Mutating a minibinder against a SnoaL-like protein

The target was a SnoaL-like protein from Ilumatobacter fluminis, possibly a single domain of it. All structures and changes in binding described here were predicted by computation, not measured.

Target sequence: MGDDTTTIDAAELDARCARFFQYSAAHAWDALANLCSPDTVFAQNGHDTDLAGLLAMVDGLTSSGIEYSYSNVRRVVAPEARTVVEQHHVILRRGDGVEATPDACIVMQFDEDGAITRVEEYLDTAALAPLFA

Starting binder sequence: SIEEVEKLLAKALRISKILMPYLSKRKQRIIRRMKKEILEKAEKVDEESPEELREEIKKFGGILVYFFLQRGS

Predicted complex (target, then binder):
Amino acid sequence: MGDDTTTIDAAELDARCARFFQYSAAHAWDALANLCSPDTVFAQNGHDTDLAGLLAMVDGLTSSGIEYSYSNVRRVVAPEARTVVEQHHVILRRGDGVEATPDACIVMQFDEDGAITRVEEYLDTAALAPLFA
Amino acid sequence: SIEEVEKLLAKALRISKILMPYLSKRKQRIIRRMKKEILEKAEKVDEESPEELREEIKKFGGILVYFFLQRGS
């Protein structure tokens, strides 16, 4: 009789969270989408969007000359809740040298198969103001 | 070049269509006003000012993204 393995271990959840941000920084959107369920919700400061909204926002950043990356990554994994909390710096740099490095806190939720179902990002958007002045 | 500026404008308009519904009504009005101004300038393309129009399109796109990121505040 096959065992039902509905609990995914902490190392796998950690690795999937890391890959999500690796793919985001590399603009590897097909690979990122493959980590996600088809109806994954993306939220910033409690306001929902979907993958199309996320991609449009990134396209707007890059079209405005802004690149981003992540640093100072720390994670807490709660495998019984299928949840990862990641804290990192988002390093945003405009081509003329203007930078902003807000801290972000991200809560990532997974289904029983390990697909991402929700990515909630919390950051101070006022810290980004110099990039858009 | 004018072709490069027209491509940038088309992209900014596509992004605007996707992100606009997420904005407050006040911010939507600001974005619509900026869009109208840019489209009017694009109709009067002056060979001496393609670089100025490019920078205005980038500013439009940047403000749109900033408003989107602030939509919860």
């Amino acid at each position: 009789m096959g065992d039902d393995t509905t609990t995914i271990d902490a190392a796998e959840l950690d690795a999937r969270c890391a890959r999500f941000f690796q793919y985001s920084a590399a603009h590897a959107w097909d690979a990122l989408a493959n980590l996600c369920s088809p109806d994954t919700v993306f939220a910033q400061n409690g306001h929902d969007t979907d993958l199309a909204g996320l991609l449009a926002m990134v396209d707007g950043l890059t079209s405005s000359g802004i690149e981003y990356s992540y640093s100072n990554v720390r994670r807490v994994v709660a495998p019984e809740a299928r949840t990862v909390v990641e804290q990192h710096h988002v390093i945003l740099r405009r081509g003329d040298g203007v930078e902003a490095t807000p801290d972000a806190c991200i809560v990532m939720q997974f289904d029983e198969d390990g697909a991402i179902t929700r990515v909630e990002e919390y950051l101070d958007t006022a810290a980004l103001a110099p990039l858009f002045a | 070049s004018i072709e490069e500026v027209e491509k940038l404008l088309a992209k900014a308009l596509r992004i605007s269509k996707i992100l606009m519904p997420y904005l407050s009504k006040r911010k939507q009005r600001i974005i619509r006003r900026m869009k109208k101004e840019i489209l009017e300038k694009a109709e009067k393309v002056d060979e001496e000012s393609p670089e100025e129009l490019r920078e205005e399109i980038k500013k439009f796109g940047g403000i749109l993204v900033y408003f989107f990121l602030q939509r919860g505040s």

1. The binder mutant L19→K/Y22→K was predicted to bind far worse than the starting design. In the binder's first helix, L19 had packed against target G53 and A56, while Y22 had rested on target T49 and hydrogen-bonded to it. With both lysines present, no reliable pose emerged. Charges may have suited this uncharged patch poorly, though neither could be blamed alone. The starting sequence remained the working design.

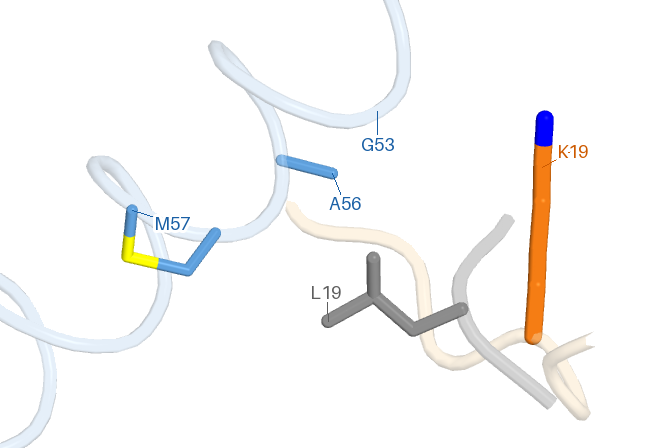
L19→K, laid onto the earlier design's pose near target G53, A56 and M57, with the old side chain gray, the new one orange and target residues blue. Each close-up shows one of several predicted models, with close polar atoms joined by dashes; the text follows the consensus of the predictions, so the two can differ.

2. I15→R gave a predicted loss and was discarded. The isoleucine, also in the first helix, had lain against target A56 and D59. Arginine kept those contacts, reached G60, and added a salt bridge to D59 and a hydrogen bond to S63. The added contacts did not explain the loss; perhaps a compact hydrophobic side chain fitted better here.

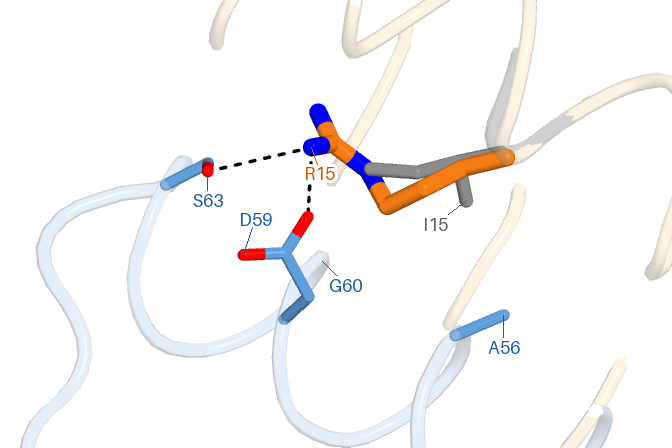
I15→R with target A56, D59, G60 and S63.

3. K11→R was predicted to bind better and became the working design. One helical turn before position 15, the lysine had only grazed target S63. Arginine packed against target D59 and S63, formed a salt bridge with D59 and hydrogen-bonded to T62. The charge was unchanged, so the benefit probably came from the guanidinium group's reach and its ability to engage several partners.

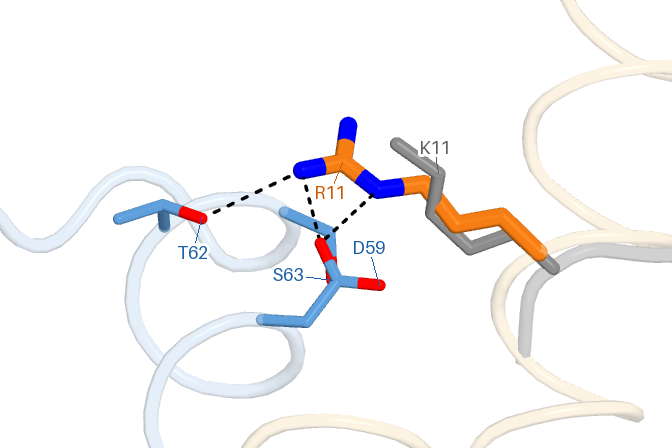
K11→R with target D59, T62 and S63.

4. Y22→L brought a large predicted loss. Tyrosine had both packed against and hydrogen-bonded to T49, on a target strand, whereas leucine scarcely reached it. Binder R71 also lost its hydrogen bond to target Q44. Hydrophobic character alone was evidently no substitute for the long ring and its hydroxyl.

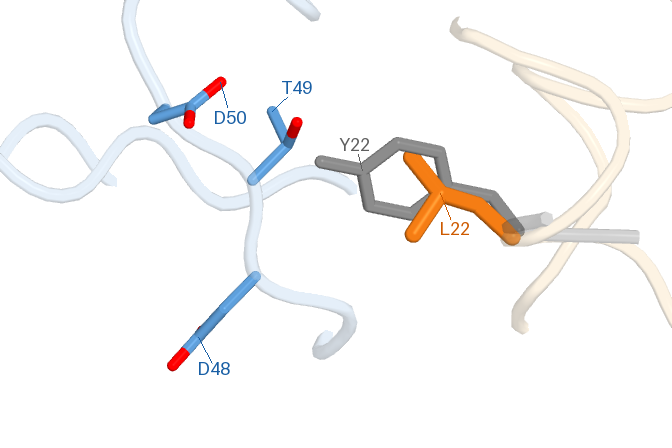
Y22→L with target D48, T49 and D50.

5. The mutant L19→M/V65→I was predicted to bind much worse. L19 had covered target G53 and A56, and V65, in the binder's third helix, had sat against target M57, G60 and L61. Both replacements were conservative, yet the complex could no longer be placed with confidence. A tight fit against the target helix may have been disturbed, by either mutation or both.

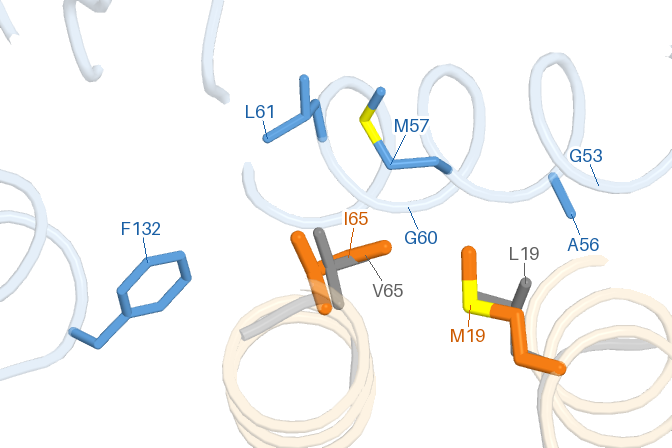
V65→I/L19→M with target G53, A56, M57, G60, L61 and F132.

6. For Y22→V, the predicted loss was again large. Valine made no lasting contact with the target, giving up both the packing and the hydrogen bond at T49. Like leucine, it was probably too short, and it had no polar group to offer.

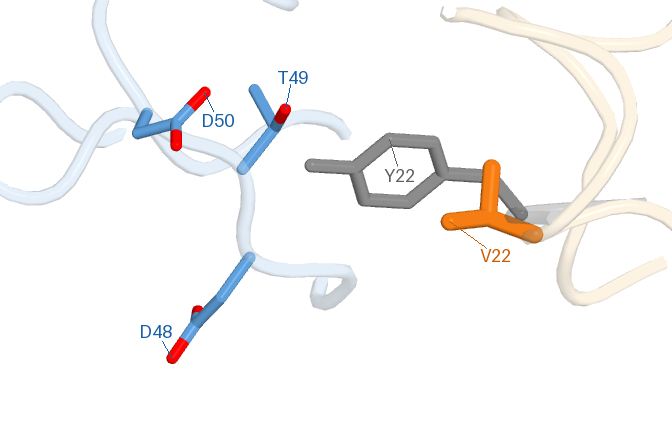
Y22→V with target D48, T49 and D50.

7. S73→R left predicted binding essentially unchanged and was not kept. Neither serine nor arginine at the binder's C-terminus held a steady contact with the target, so the added charge apparently found no partner.

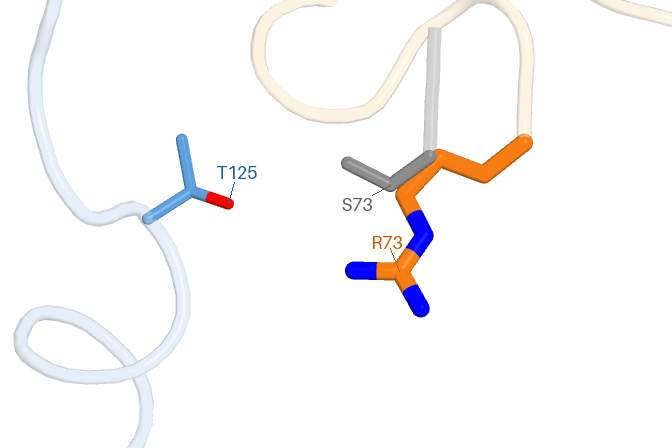
S73→R with target T125.

8. R11→S was predicted to bind far worse. Serine merely brushed target S63, losing the arginine's packing, its salt bridge to D59 and its hydrogen bond to T62. Binder R14 formed a salt bridge with D59 instead, but this did not compensate, suggesting that the position supplying the charge mattered.

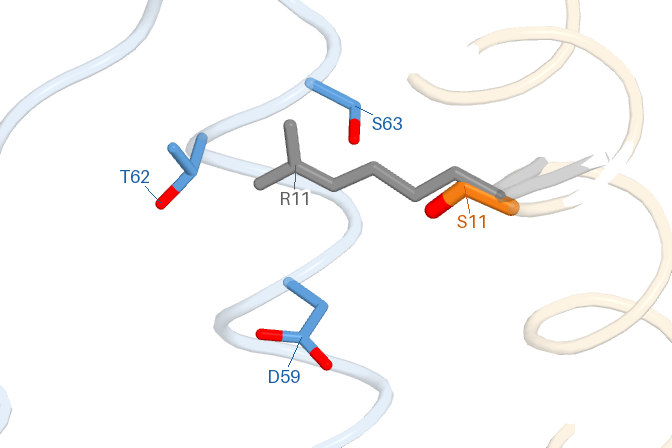
R11→S with target D59, T62 and S63.

9. G61→L/G62→L produced a predicted gain, and both mutations joined R11 in the working design. These third-helix glycines had offered little beyond a backbone hydrogen bond from position 62 to target S64. Now binder L61 packed against target S63, and L62 against target I66 and F132. Binder K58 lost its backbone hydrogen bond to S64, while R11 stopped packing on S63 and moved its hydrogen bond there from T62. The leucines plausibly buried more hydrophobic surface and steadied the helix, though their contributions were not separated.

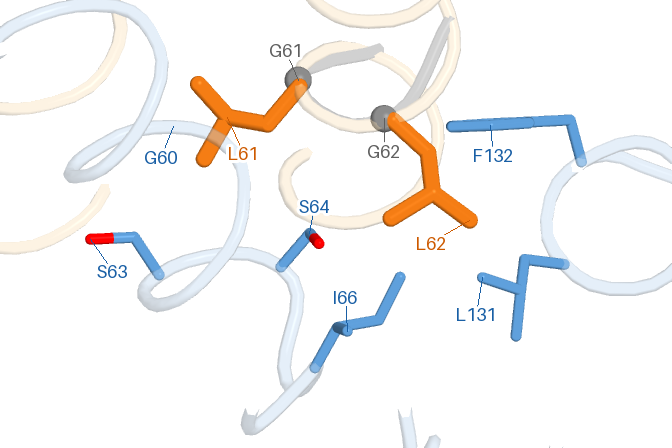
G61→L/G62→L with target G60, S63, S64, I66, L131 and F132.

10. Y22→E/L69→R was predicted to bind worse than the new working design. Glutamate preserved the hydrogen bond to target T49 but not the ring's packing. In the third helix, R69 retained leucine's contact with target M57 and added a salt bridge to E121, while binder R71 lost its bond to Q44. Lost packing or a charge beside methionine could each have been responsible.

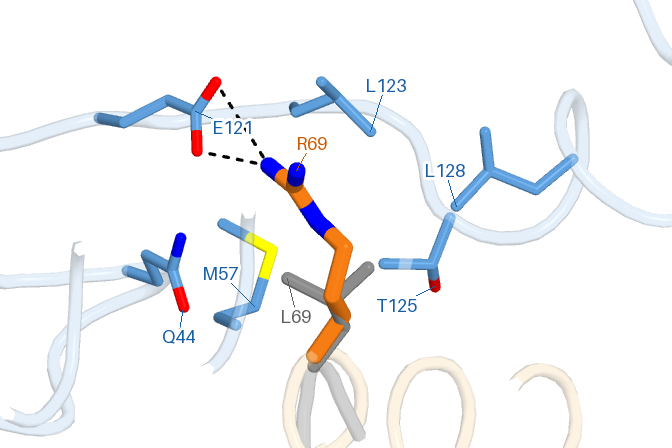
L69→R with target Q44, M57, E121, L123, T125 and L128.

11. With L62→F, predicted binding stayed about the same, and leucine was retained. The ring still met target I66 and F132 and also reached L131. Other binder residues gained packing, but R11 ceased packing against target D59, and R71 lost hydrogen bonds to Q44 and the H47 backbone. This hydrophobic patch seemed to accept either side chain.

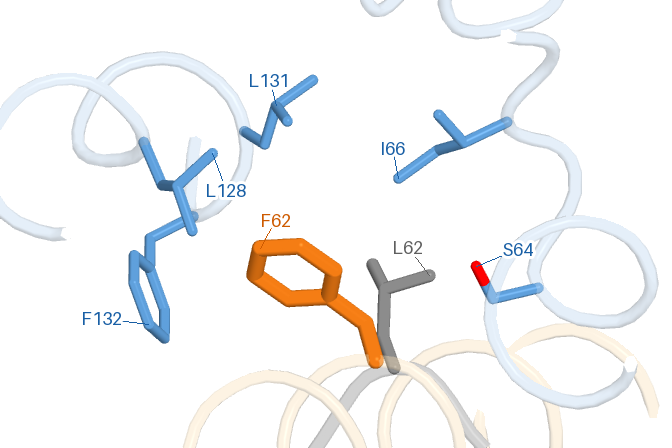
L62→F with target S64, I66, L128, L131 and F132.

12. L19→I made no appreciable predicted difference and was not adopted. Isoleucine kept the contact with target A56 but not G53, while binder L61 picked up target S64. A branched hydrophobic residue of the same size appeared sufficient.

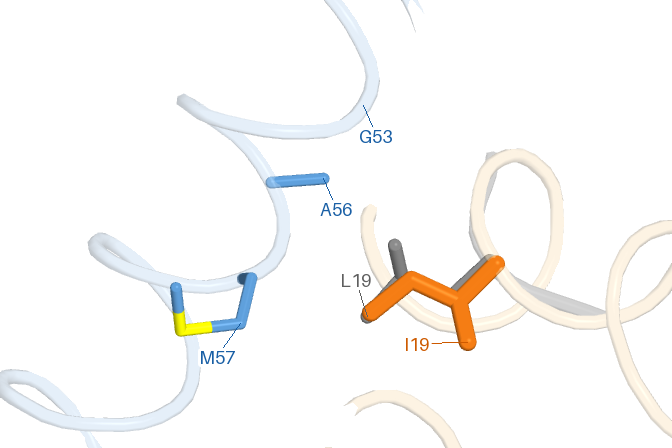
L19→I with target G53, A56 and M57.

13. A predicted loss followed R11→P/F68→W. Proline gave up the salt bridge to target D59 and the hydrogen bond to S63, and may have distorted the first helix. In the third helix, W68 kept phenylalanine's contacts with target T49 and M57, extended to Q44 and G53, and made a backbone hydrogen bond to H47. Binder I15 and R71 both lost contacts. Removing R11 was a likely cause, leaving tryptophan's own effect unknown.

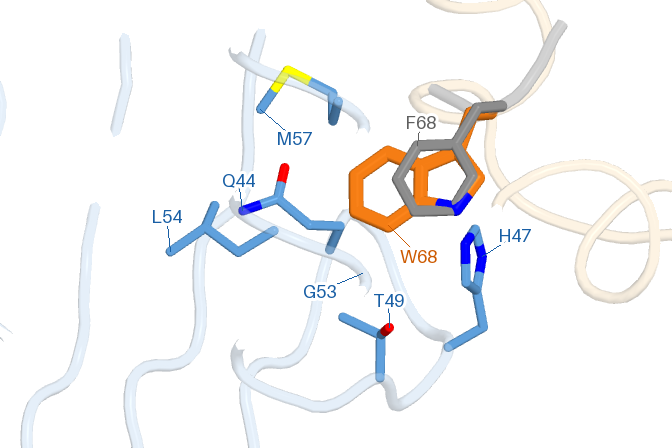
F68→W with target Q44, H47, T49, G53, L54 and M57.

14. Y22→K/L61→H was predicted to bind worse. Lysine only skimmed target D48 and T49, without tyrosine's hydrogen bond. Histidine touched target G60 and S64 as well as S63, which leucine had already covered. The loss matched the other replacements of Y22, although histidine's part could not be separated out.

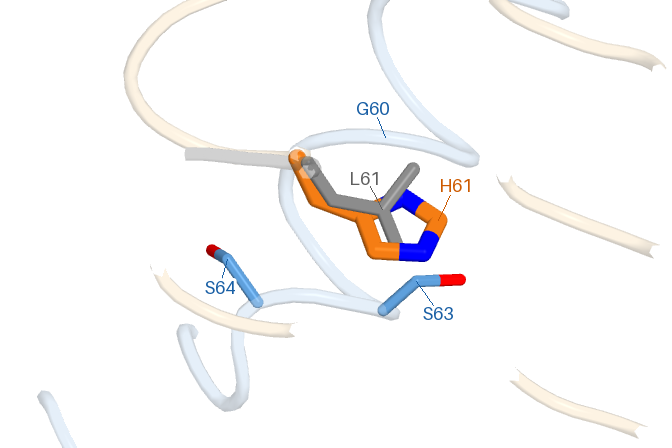
L61→H with target G60, S63 and S64.

15. R71→Y/G72→Y was predicted to bind about as well as the working design, which was retained. In the binder's terminal loop, R71 had hydrogen-bonded to target Q44 and H47; Y71 packed against N45 and G46 instead. G72 had grazed H47, and Y72 found no steady partner. New backbone hydrogen bonds, from binder F68 to H47 and from L69 to N45, may have offset the losses.

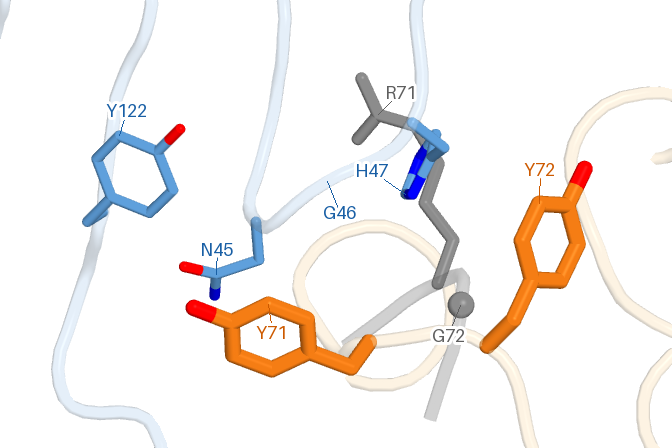
R71→Y/G72→Y, with the old binder laid onto the new pose, near target N45, G46, H47 and Y122.

16. L62→F/R71→H gave neither a clear predicted gain nor a loss, and was set aside. F62 again added target L131 to the contacts with I66 and F132, while H71 traded arginine's hydrogen bonds for packing against target N45. Since L62→F alone had been neutral, histidine probably cost little.

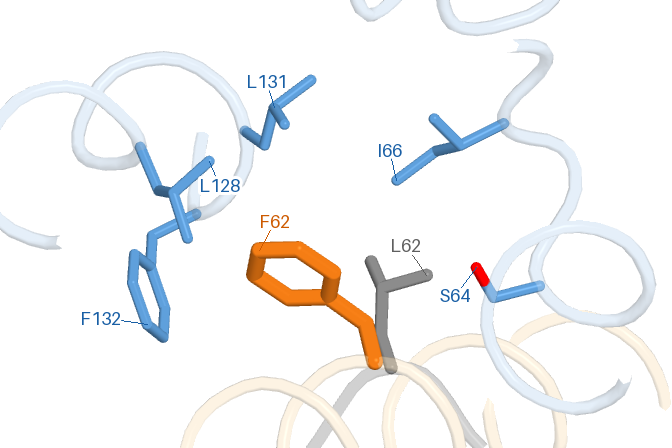
L62→F with target S64, I66, L128, L131 and F132.

17. R71→K left predicted binding much as it was, so arginine stayed. Lysine packed against target N45 without the hydrogen bonds to Q44 and H47, while binder Y22, Y66 and F68 gained packing. This single mutation suggested that R71's bonds were dispensable, perhaps because a loose terminus could readily rearrange.

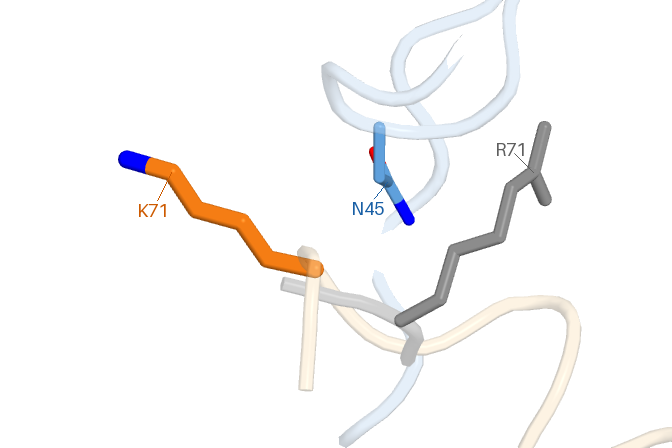
R71→K, with the old binder laid onto the new pose, near target N45.

18. The mutant R11→N/I18→W was predicted to bind worse. Asparagine hydrogen-bonded to target D59 and S63 but lacked arginine's salt bridge and packing, and binder R14 again paired with D59. In the same helix, W18 kept isoleucine's contact with target A56, packed against A52 and hydrogen-bonded to its backbone, while binder I15 lost A56. Either the missing arginine or crowding by the indole could have accounted for the loss.

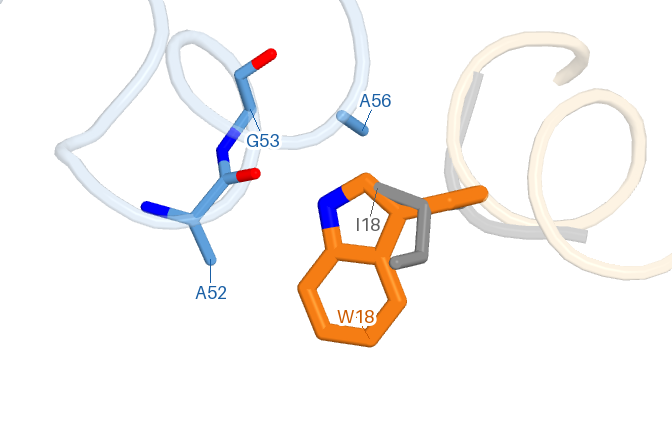
I18→W with target A52, G53 and A56.

19. L19→F/Y66→S resulted in a predicted loss. F19 packed against target A56 and M57 instead of G53 and A56, and in the third helix serine still touched target F132, as tyrosine had. Binder V65 lost M57, I15 lost G60, and R11 lost its hydrogen bond to S63. The larger residue at 19, the smaller one at 66, or both may have shifted the helices.

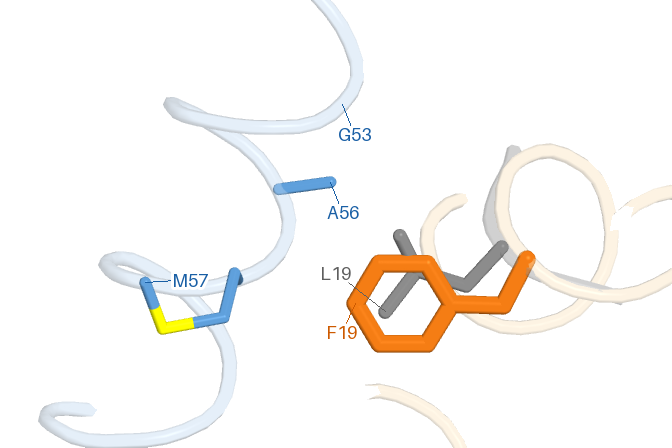
L19→F with target G53, A56 and M57.

The best design overall was mutant 9, carrying K11→R/G61→L/G62→L. It had a confidently modelled interface and was predicted to bind better than the starting design.

Final binder sequence: SIEEVEKLLARALRISKILMPYLSKRKQRIIRRMKKEILEKAEKVDEESPEELREEIKKFLLILVYFFLQRGS

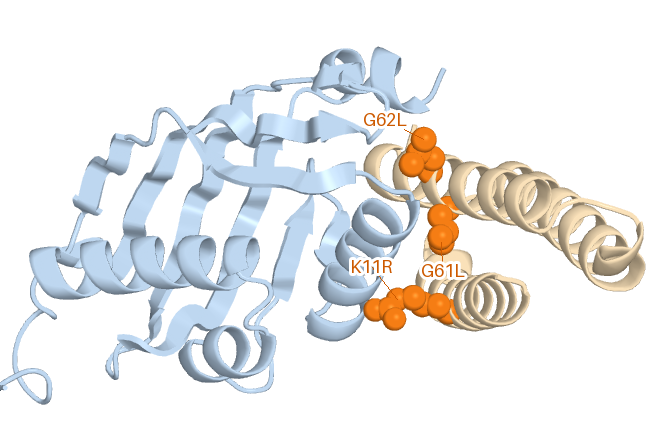
The whole final complex, with the target pale blue, the binder pale orange and side chains that differ from the start as orange spheres.

The predictions favored a binder that laid hydrophobic side chains along the target helix from G53 to L61: isoleucine at binder positions 15 and 18, leucine or isoleucine at 19, and V65, F68 and L69 around target M57. Of these, only 15 and 19 were mutated singly. Leucines at binder positions 61 and 62 together improved on glycines, with 62 meeting target I66 and F132 and accepting phenylalanine equally well.

Two residues with polar tips stood out: arginine at binder position 11, paired with target D59, and tyrosine at 22, packed against and hydrogen-bonded to target T49. The predictions argued against shortening R11, replacing Y22, putting arginine at 15, or combining methionine at 19 with isoleucine at 65. Mutations at 71 to 73 offered no predicted gain, and added contacts, even salt bridges, did not by themselves mean better predicted binding.